Side-chain replacements in a minibinder against a Xanthomonas pseudopilin

The site on this GspH/FimT family pseudopilin from Xanthomonas posed a mixed chemical problem: its strands presented nonpolar side chains alongside several arginines, so a binder had to cover greasy surface while accommodating positive charge. All structures and binding effects described here were predicted by computation, and none is an experimental finding.

Target sequence: MRSNASVTLCPSNDGATCANSGNWARWIVLRGTEVLRVSEVRPQLLVSVSSAISSANSRIVFRPDGLARDSTGARLLVGAVSICMATTRPPENQRMVAIAGGSRVAITRGTDPQCQTPADAPALM

Starting minibinder, 92 residues: DPSELAALRAFLREFLEEFKKYFREGGDDDDDDDDEKKREKYRKNYEEMIYLYDQYDLAIQLAMSLLRGRNEERAEAFEEAYEEAIAEAIKQ

Folding the sequences together gives this model.
């Protein structure tokens, strides 16, 4: 069943509205203006978003048709969110949550000791 | 797409297997003479397990939220699967 309102994932400083910063230490889910979720990230986890998301004011917006679009509105969003810990223990220190064509969602594992910003279309291996 | 949800459920099973490993396989038998060294090893394994759990949980919560943006029913199905996986892990 599709929502009658847009659904937005974004960082937030107040738990109620989107921040424009790339600091996802607190992030929320909005349906229209209704807060569906507030999530706090533990300080040792580093959350970063790929450039397609940061260019869209650091948010992922699903229109009521269930599709997320890029900052121009002309293309479907292809982007990724990296969850990373700057450590070698465990050696797989990164999980990436990707959204790809058709707004398809995938989670992959990775290793990046430097916790760099992910590519928009990371290798989904 | 049923393959998307199946792949996400496979990730949940992987999470359970890694979590069970840390919970059951604390400490190797390499140097048991020193109680302080043994306590330090347990503390490091516990911290790694908490980090691993937090990484998986955050990834799962992000994926669930993205699915909700697409289709609420699919998100609810995944959320139920996650709650069942956690309940199973707690039972030991």
């Amino acid at each position: 069943m599709r929502s009658n309102a847009s659904v937005t994932l974004c960082p937030s400083n107040d738990g109620a509205t989107c921040a424009n910063s790339g600091n996802w230490a607190r992030w929320i889910v909005l349906r229209g203006t209704e807060v569906l979720r507030v999530s706090e990230v533990r300080p040792q986890l580093l959350v970063s978003v790929s450039s397609a998301i940061s260019s869209a004011n650091s948010r992922i917006v699903f229109r009521p048709d269930g599709l997320a679009r890029d900052s121009t509105g002309a293309r479907l969003l292809v982007g990724a969110v990296s969850i990373c810990m700057a450590t070698t223990r465990p050696p797989e220190n990164q999980r990436m949550v990707a959204i790809a064509g058709g707004s398809r969602v995938a989670i992959t594992r990775g290793t990046d000791p430097q916790c760099q910003t992910p590519a928009d279309a990371p290798a989904l291996m | 797409d049923p393959s998307e949800l199946a792949a996400l459920r496979a990730f949940l099973r992987e999470f359970l297997e890694e979590f069970k490993k840390y919970f059951r396989e604390g400490g190797d038998d390499d140097d048991d003479d020193d109680d302080e060294k043994k306590r330090e090893k347990y503390r490091k394994n516990y911290e790694e397990m908490i980090y691993l759990y937090d990484q998986y949980d955050l990834a799962i919560q992000l994926a669930m939220s993205l699915l909700r943006g697409r289709n609420e029913e699919r998100a609810e199905a995944f959320e139920e699967a996650y709650e069942e996986a956690i309940a199973e892990a707690i039972k030991q």

The binder met the target mainly through helices 1 and 2. Each step was compared with the reference, the best design up to that point.

In the Y51→N variant, predicted recognition of the target improved over the starting design. The helix 2 tyrosine had rested against target Q44 and M85. Asparagine kept the M85 contact and added a hydrogen bond to the backbone of target R89, which may have outweighed the backbone bonds lost by binder Q55. This variant became the reference.

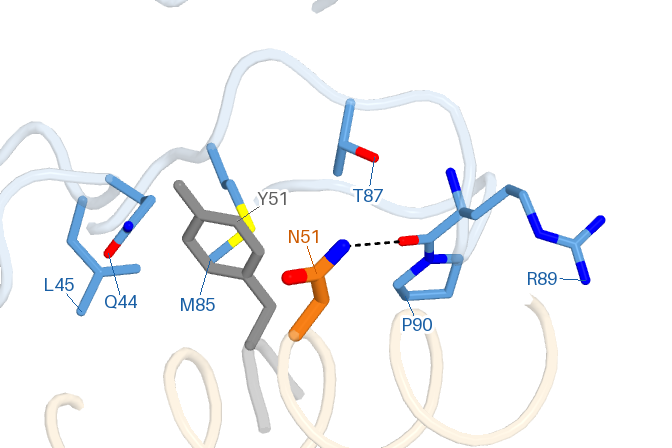
Y51→N near target Q44, M85 and R89, with the old side chain gray, the new one orange and target residues blue. Here and below, any dashes link polar atoms that lie close in one sampled model; the discussion ignores those that don't recur across predictions.

When R70→Y was introduced, modelled binding weakened. On helix 2, tyrosine still touched target F62 and S103 and also reached V105, while the hydrogen bond to the target S103 backbone passed to binder R74. The contacts gave no clear cause, although the rigid ring may have fitted poorly.

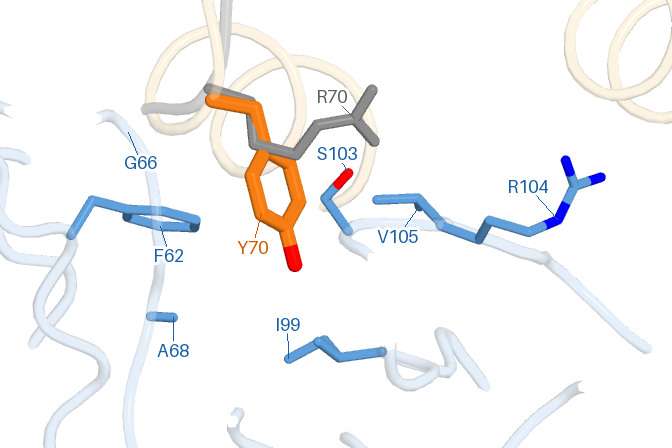
R70→Y beside target F62, S103 and V105.

As a variant of the reference, E4→Q/G69→S was predicted to be a far weaker binder. Binder E4, on helix 1, had lain against target R104 and bonded to the V105 backbone, whereas binder G69, on helix 2, had only grazed the surface. The variant could not be placed reliably on the target, and neither replacement could be singled out.

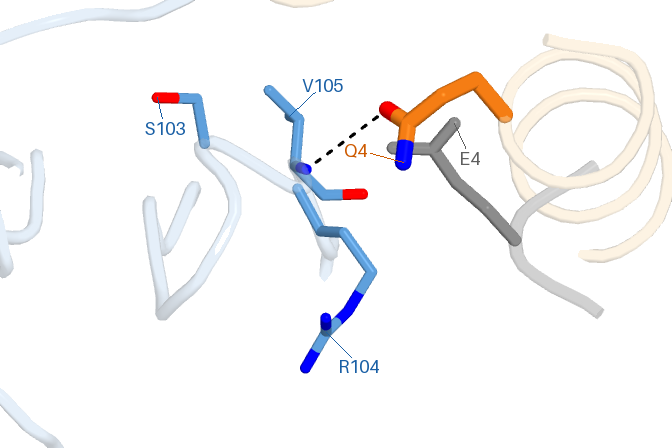
E4→Q near target S103, R104 and V105.

In the A59→Y/L67→F variant, computed recognition was far poorer. Both positions lay on helix 2. Alanine had touched only target R95, while tyrosine also reached I83, V97 and I107 and bonded to the M96 and T108 backbones. Phenylalanine kept leucine's contact with target V105. Binder Q61 traded its bond to target R37 for one to S39, suggesting that the added bulk shifted the helix.

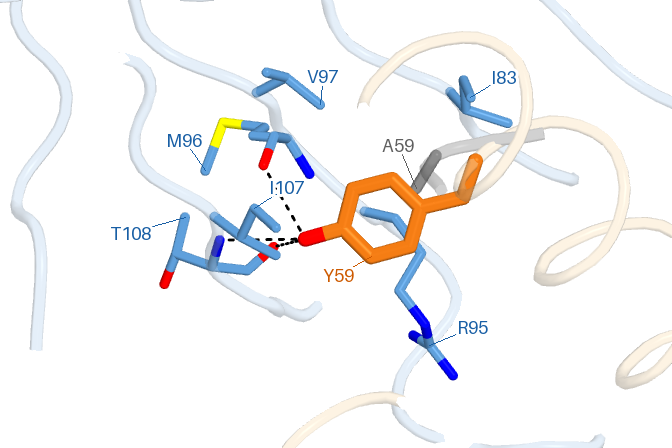
A59→Y among target I83, R95, M96, V97 and I107.

With L66→K introduced, predicted binding weakened sharply. The helix 2 leucine had occupied a hydrophobic pocket formed by target L9, I60, F62, I99 and V105. No dependable bound arrangement emerged with lysine, plausibly because burying a charge there was costly.

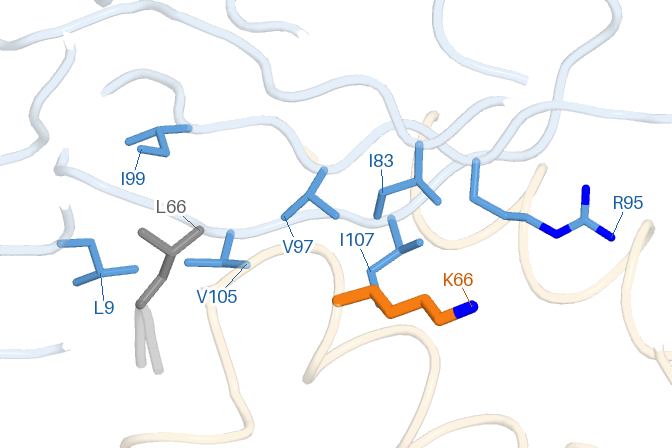
L66→K, laid onto the earlier design's pose, near target L9, I99 and V105.

The Y56→F/E72→Y variant was modelled as a much weaker binder. On helix 2, Y56 had leaned on target R95, but phenylalanine, lacking the hydroxyl, held no lasting contact. On helix 3, E72 had skimmed target R2 and R31, and tyrosine lay against M1 instead. Losing either the R95 contact or an acid near arginines could have contributed.

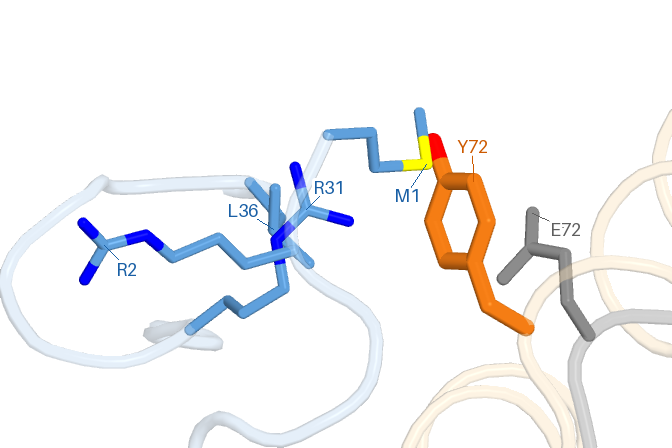
E72→Y near target M1, R2 and R31.

In the Q55→H variant, predicted recognition was poorer than in the reference. The helix 2 glutamine had touched target M85 and N93 and hydrogen-bonded to R95. Histidine exchanged that bond for bonds to the M85 and N93 backbones and extended to target L45 and I83. Pressing a polar ring against these nonpolar side chains may have cost more than the new contacts returned.

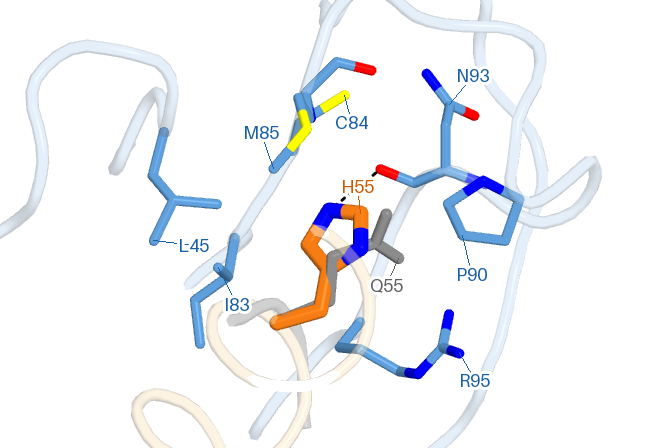
Q55→H among target L45, I83, M85, N93 and R95.

When R70→I was introduced, computed binding stayed about the same, and the reference was retained. Isoleucine preserved the packing against target F62 and S103 without the backbone hydrogen bond. Elsewhere, binder Y22 took over contact with target R89 from binder E48 and N51. Neither the charge nor the hydrogen bond of binder R70 therefore appeared essential.

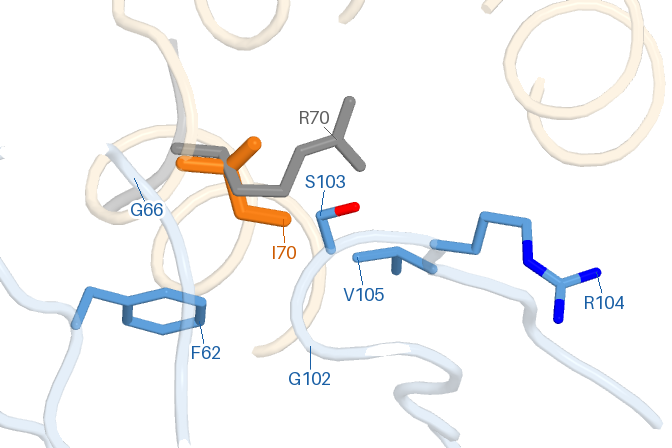
R70→I beside target F62 and S103.

As a variant of the reference, L52→K/L66→Y was a far weaker binder in the predictions. On helix 2, L52 had brushed target P90 and R95, and lysine found no stable partner. Tyrosine kept the pocket contacts of binder L66 and bonded to the target V97 backbone, but binder E18 and N51 lost their polar links to target R109 and R89. The larger ring may have displaced the binder, although its effect was not isolated.

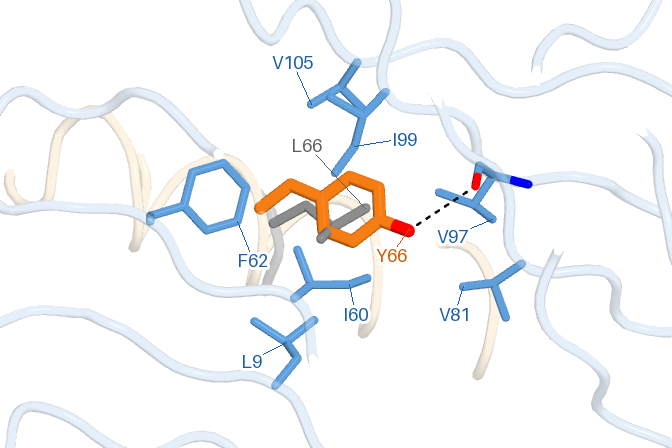
L66→Y among target L9, I60, F62, V97 and V105.

In the L66→N variant, modelled recognition was far poorer, and the binder's position on the target became uncertain. Asparagine is close to leucine in size and carries no charge, so polarity itself was the likely problem in this pocket.

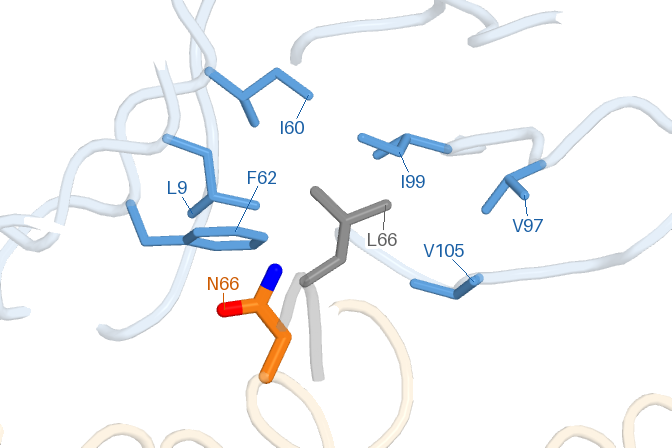
L66→N near target L9, I60, F62 and I99.

Introducing E18→N/L66→I greatly weakened predicted binding. On helix 1, asparagine removed an acid that had sat near target E92, but also gave up the salt bridge to target R109. Isoleucine, which branches closer to the backbone than leucine, retained target F62, I99 and V105 but no longer reached L9 or I60. Either loss could have mattered.

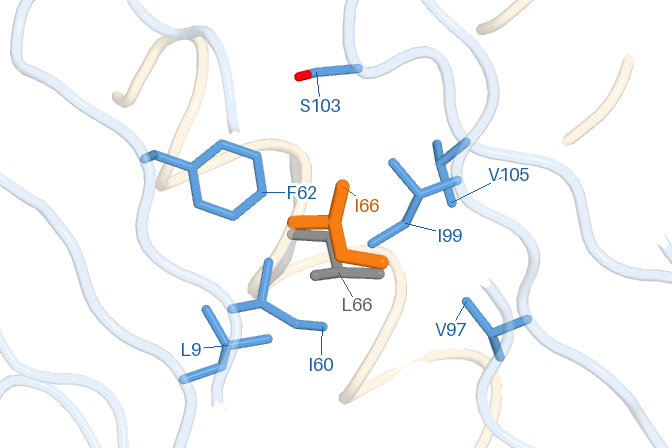
L66→I with target L9, I60, F62, I99 and V105.

The D1→W/F11→Q variant was computed to be a much weaker binder. Tryptophan at the binder's N-terminus lost aspartate's salt bridge to target R104 and made no consistent contact. On helix 1, F11 had covered target R95 and I107, whereas glutamine touched only I107 and bonded to its backbone. That bond apparently could not offset the combined loss of a charge pair and aromatic packing.

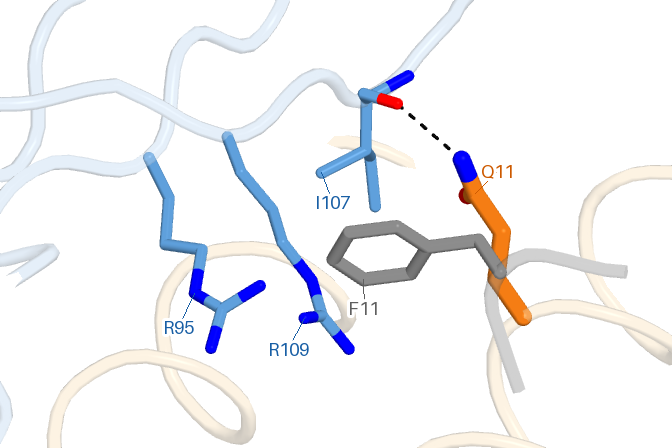
F11→Q beside target R95, I107 and R109.

In the E4→L variant, predicted recognition was poorer than in the reference. Leucine still touched target V105, but it could not hydrogen-bond to that residue's backbone and lost contact with target R104. This suggested that the strand there was better served by an acidic hydrogen-bond acceptor than by nonpolar packing alone.

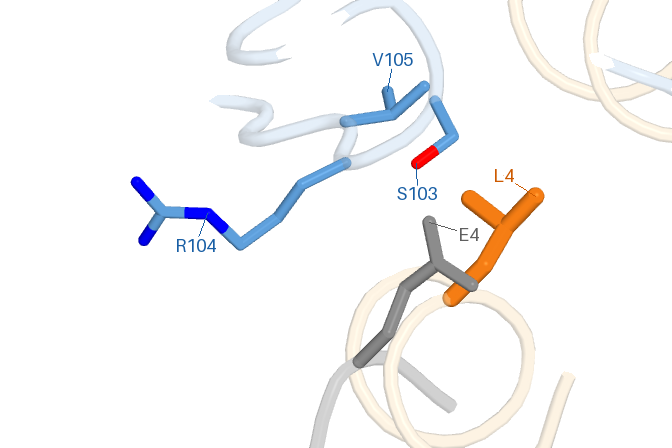
E4→L beside target R104 and V105.

When Q55→L/L58→E was introduced into helix 2, modelled binding improved greatly. Binder L55 gave up glutamine's bond to target R95 but spread across a largely nonpolar patch of L45, I83, C84, M85, P90 and N93. Binder E58 kept the former leucine's contacts with target V41, L45 and I83, and replaced packing against W27 with a hydrogen bond to it. Glutamate can pack through its methylene groups while accepting a bond from the indole NH, so each side chain may have matched its surroundings better. Their contributions were not separated, and both joined Y51→N in the new reference.

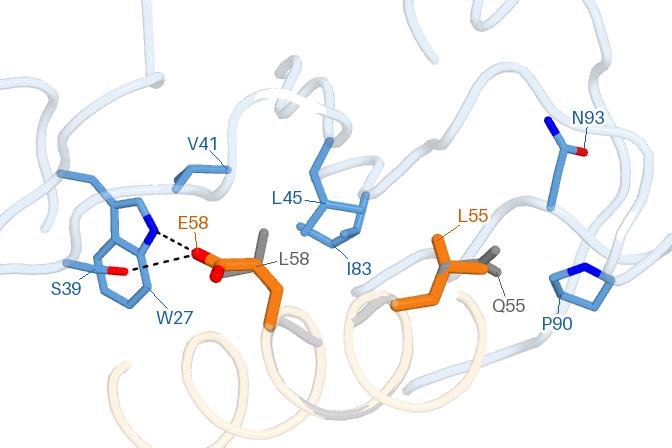
Q55→L/L58→E among target W27, V41, L45, I83, P90 and N93.

As a variant of this reference, D54→A was predicted to be about equally effective and was not adopted. Alanine on helix 2 kept the contact with target L45 but lost both the packing and the salt bridge with target R42. That charge pair seemed to contribute little, as is common when water competes for the charges.

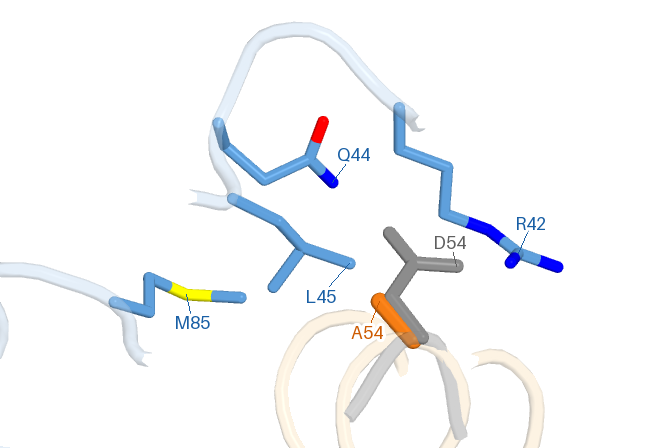
D54→A near target R42 and L45.

In the D54→M variant, computed recognition roughly equalled that of the reference, which again stood. Methionine lay against target R42, Q44, L45 and M85 without a salt bridge. Similar results for acidic, small and long nonpolar side chains pointed to a tolerant position.

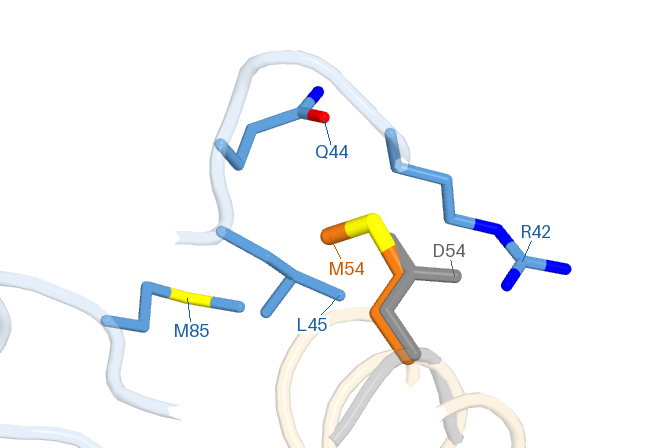
D54→M among target R42, Q44, L45 and M85.

The best design overall carried Y51→N/Q55→L/L58→E. It was predicted to bind far better than the starting design, with a confidently modelled interface.

Final sequence: DPSELAALRAFLREFLEEFKKYFREGGDDDDDDDDEKKREKYRKNYEEMINLYDLYDEAIQLAMSLLRGRNEERAEAFEEAYEEAIAEAIKQ

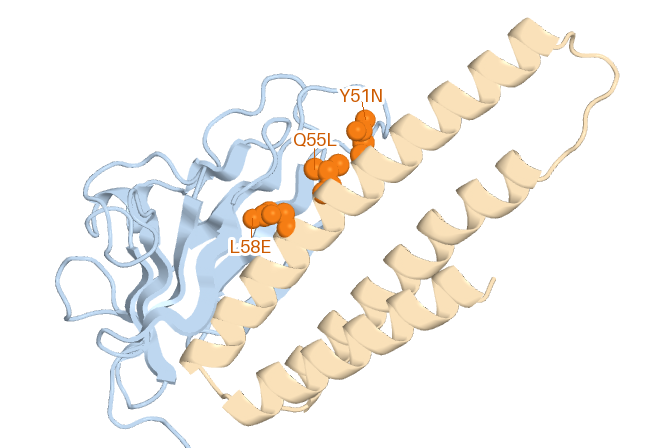
The whole final complex, with the target pale blue, the binder pale orange and the side chains of Y51→N/Q55→L/L58→E as orange spheres.

Against this target, the predictions favored a nonpolar face on helix 2 bordered by well-placed hydrogen bonds. The clearest preference was for binder L66 in the pocket around target L9, I60, F62 and V105. The gains came from binder N51, bonded to the target R89 backbone, and from the pairing of binder L55, on the patch around target I83 and M85, with binder E58, bonded to target W27. On helix 1, glutamate was preferred at position 4, beside target R104 and V105. Binder F11 and Y56, and the acids D1 and E18 facing target arginines, also appeared worth keeping, though they were changed only in paired replacements.

Binder position 54 was permissive, and position 70 accepted arginine or isoleucine but fared worse with tyrosine. The predictions argued against charged or polar side chains at binder position 66, histidine at 55, leucine at 4 and, less certainly, added aromatic bulk at 59, 66 or 67. They favored a side chain whose shape and polarity matched the local surface over one that merely touched more of it.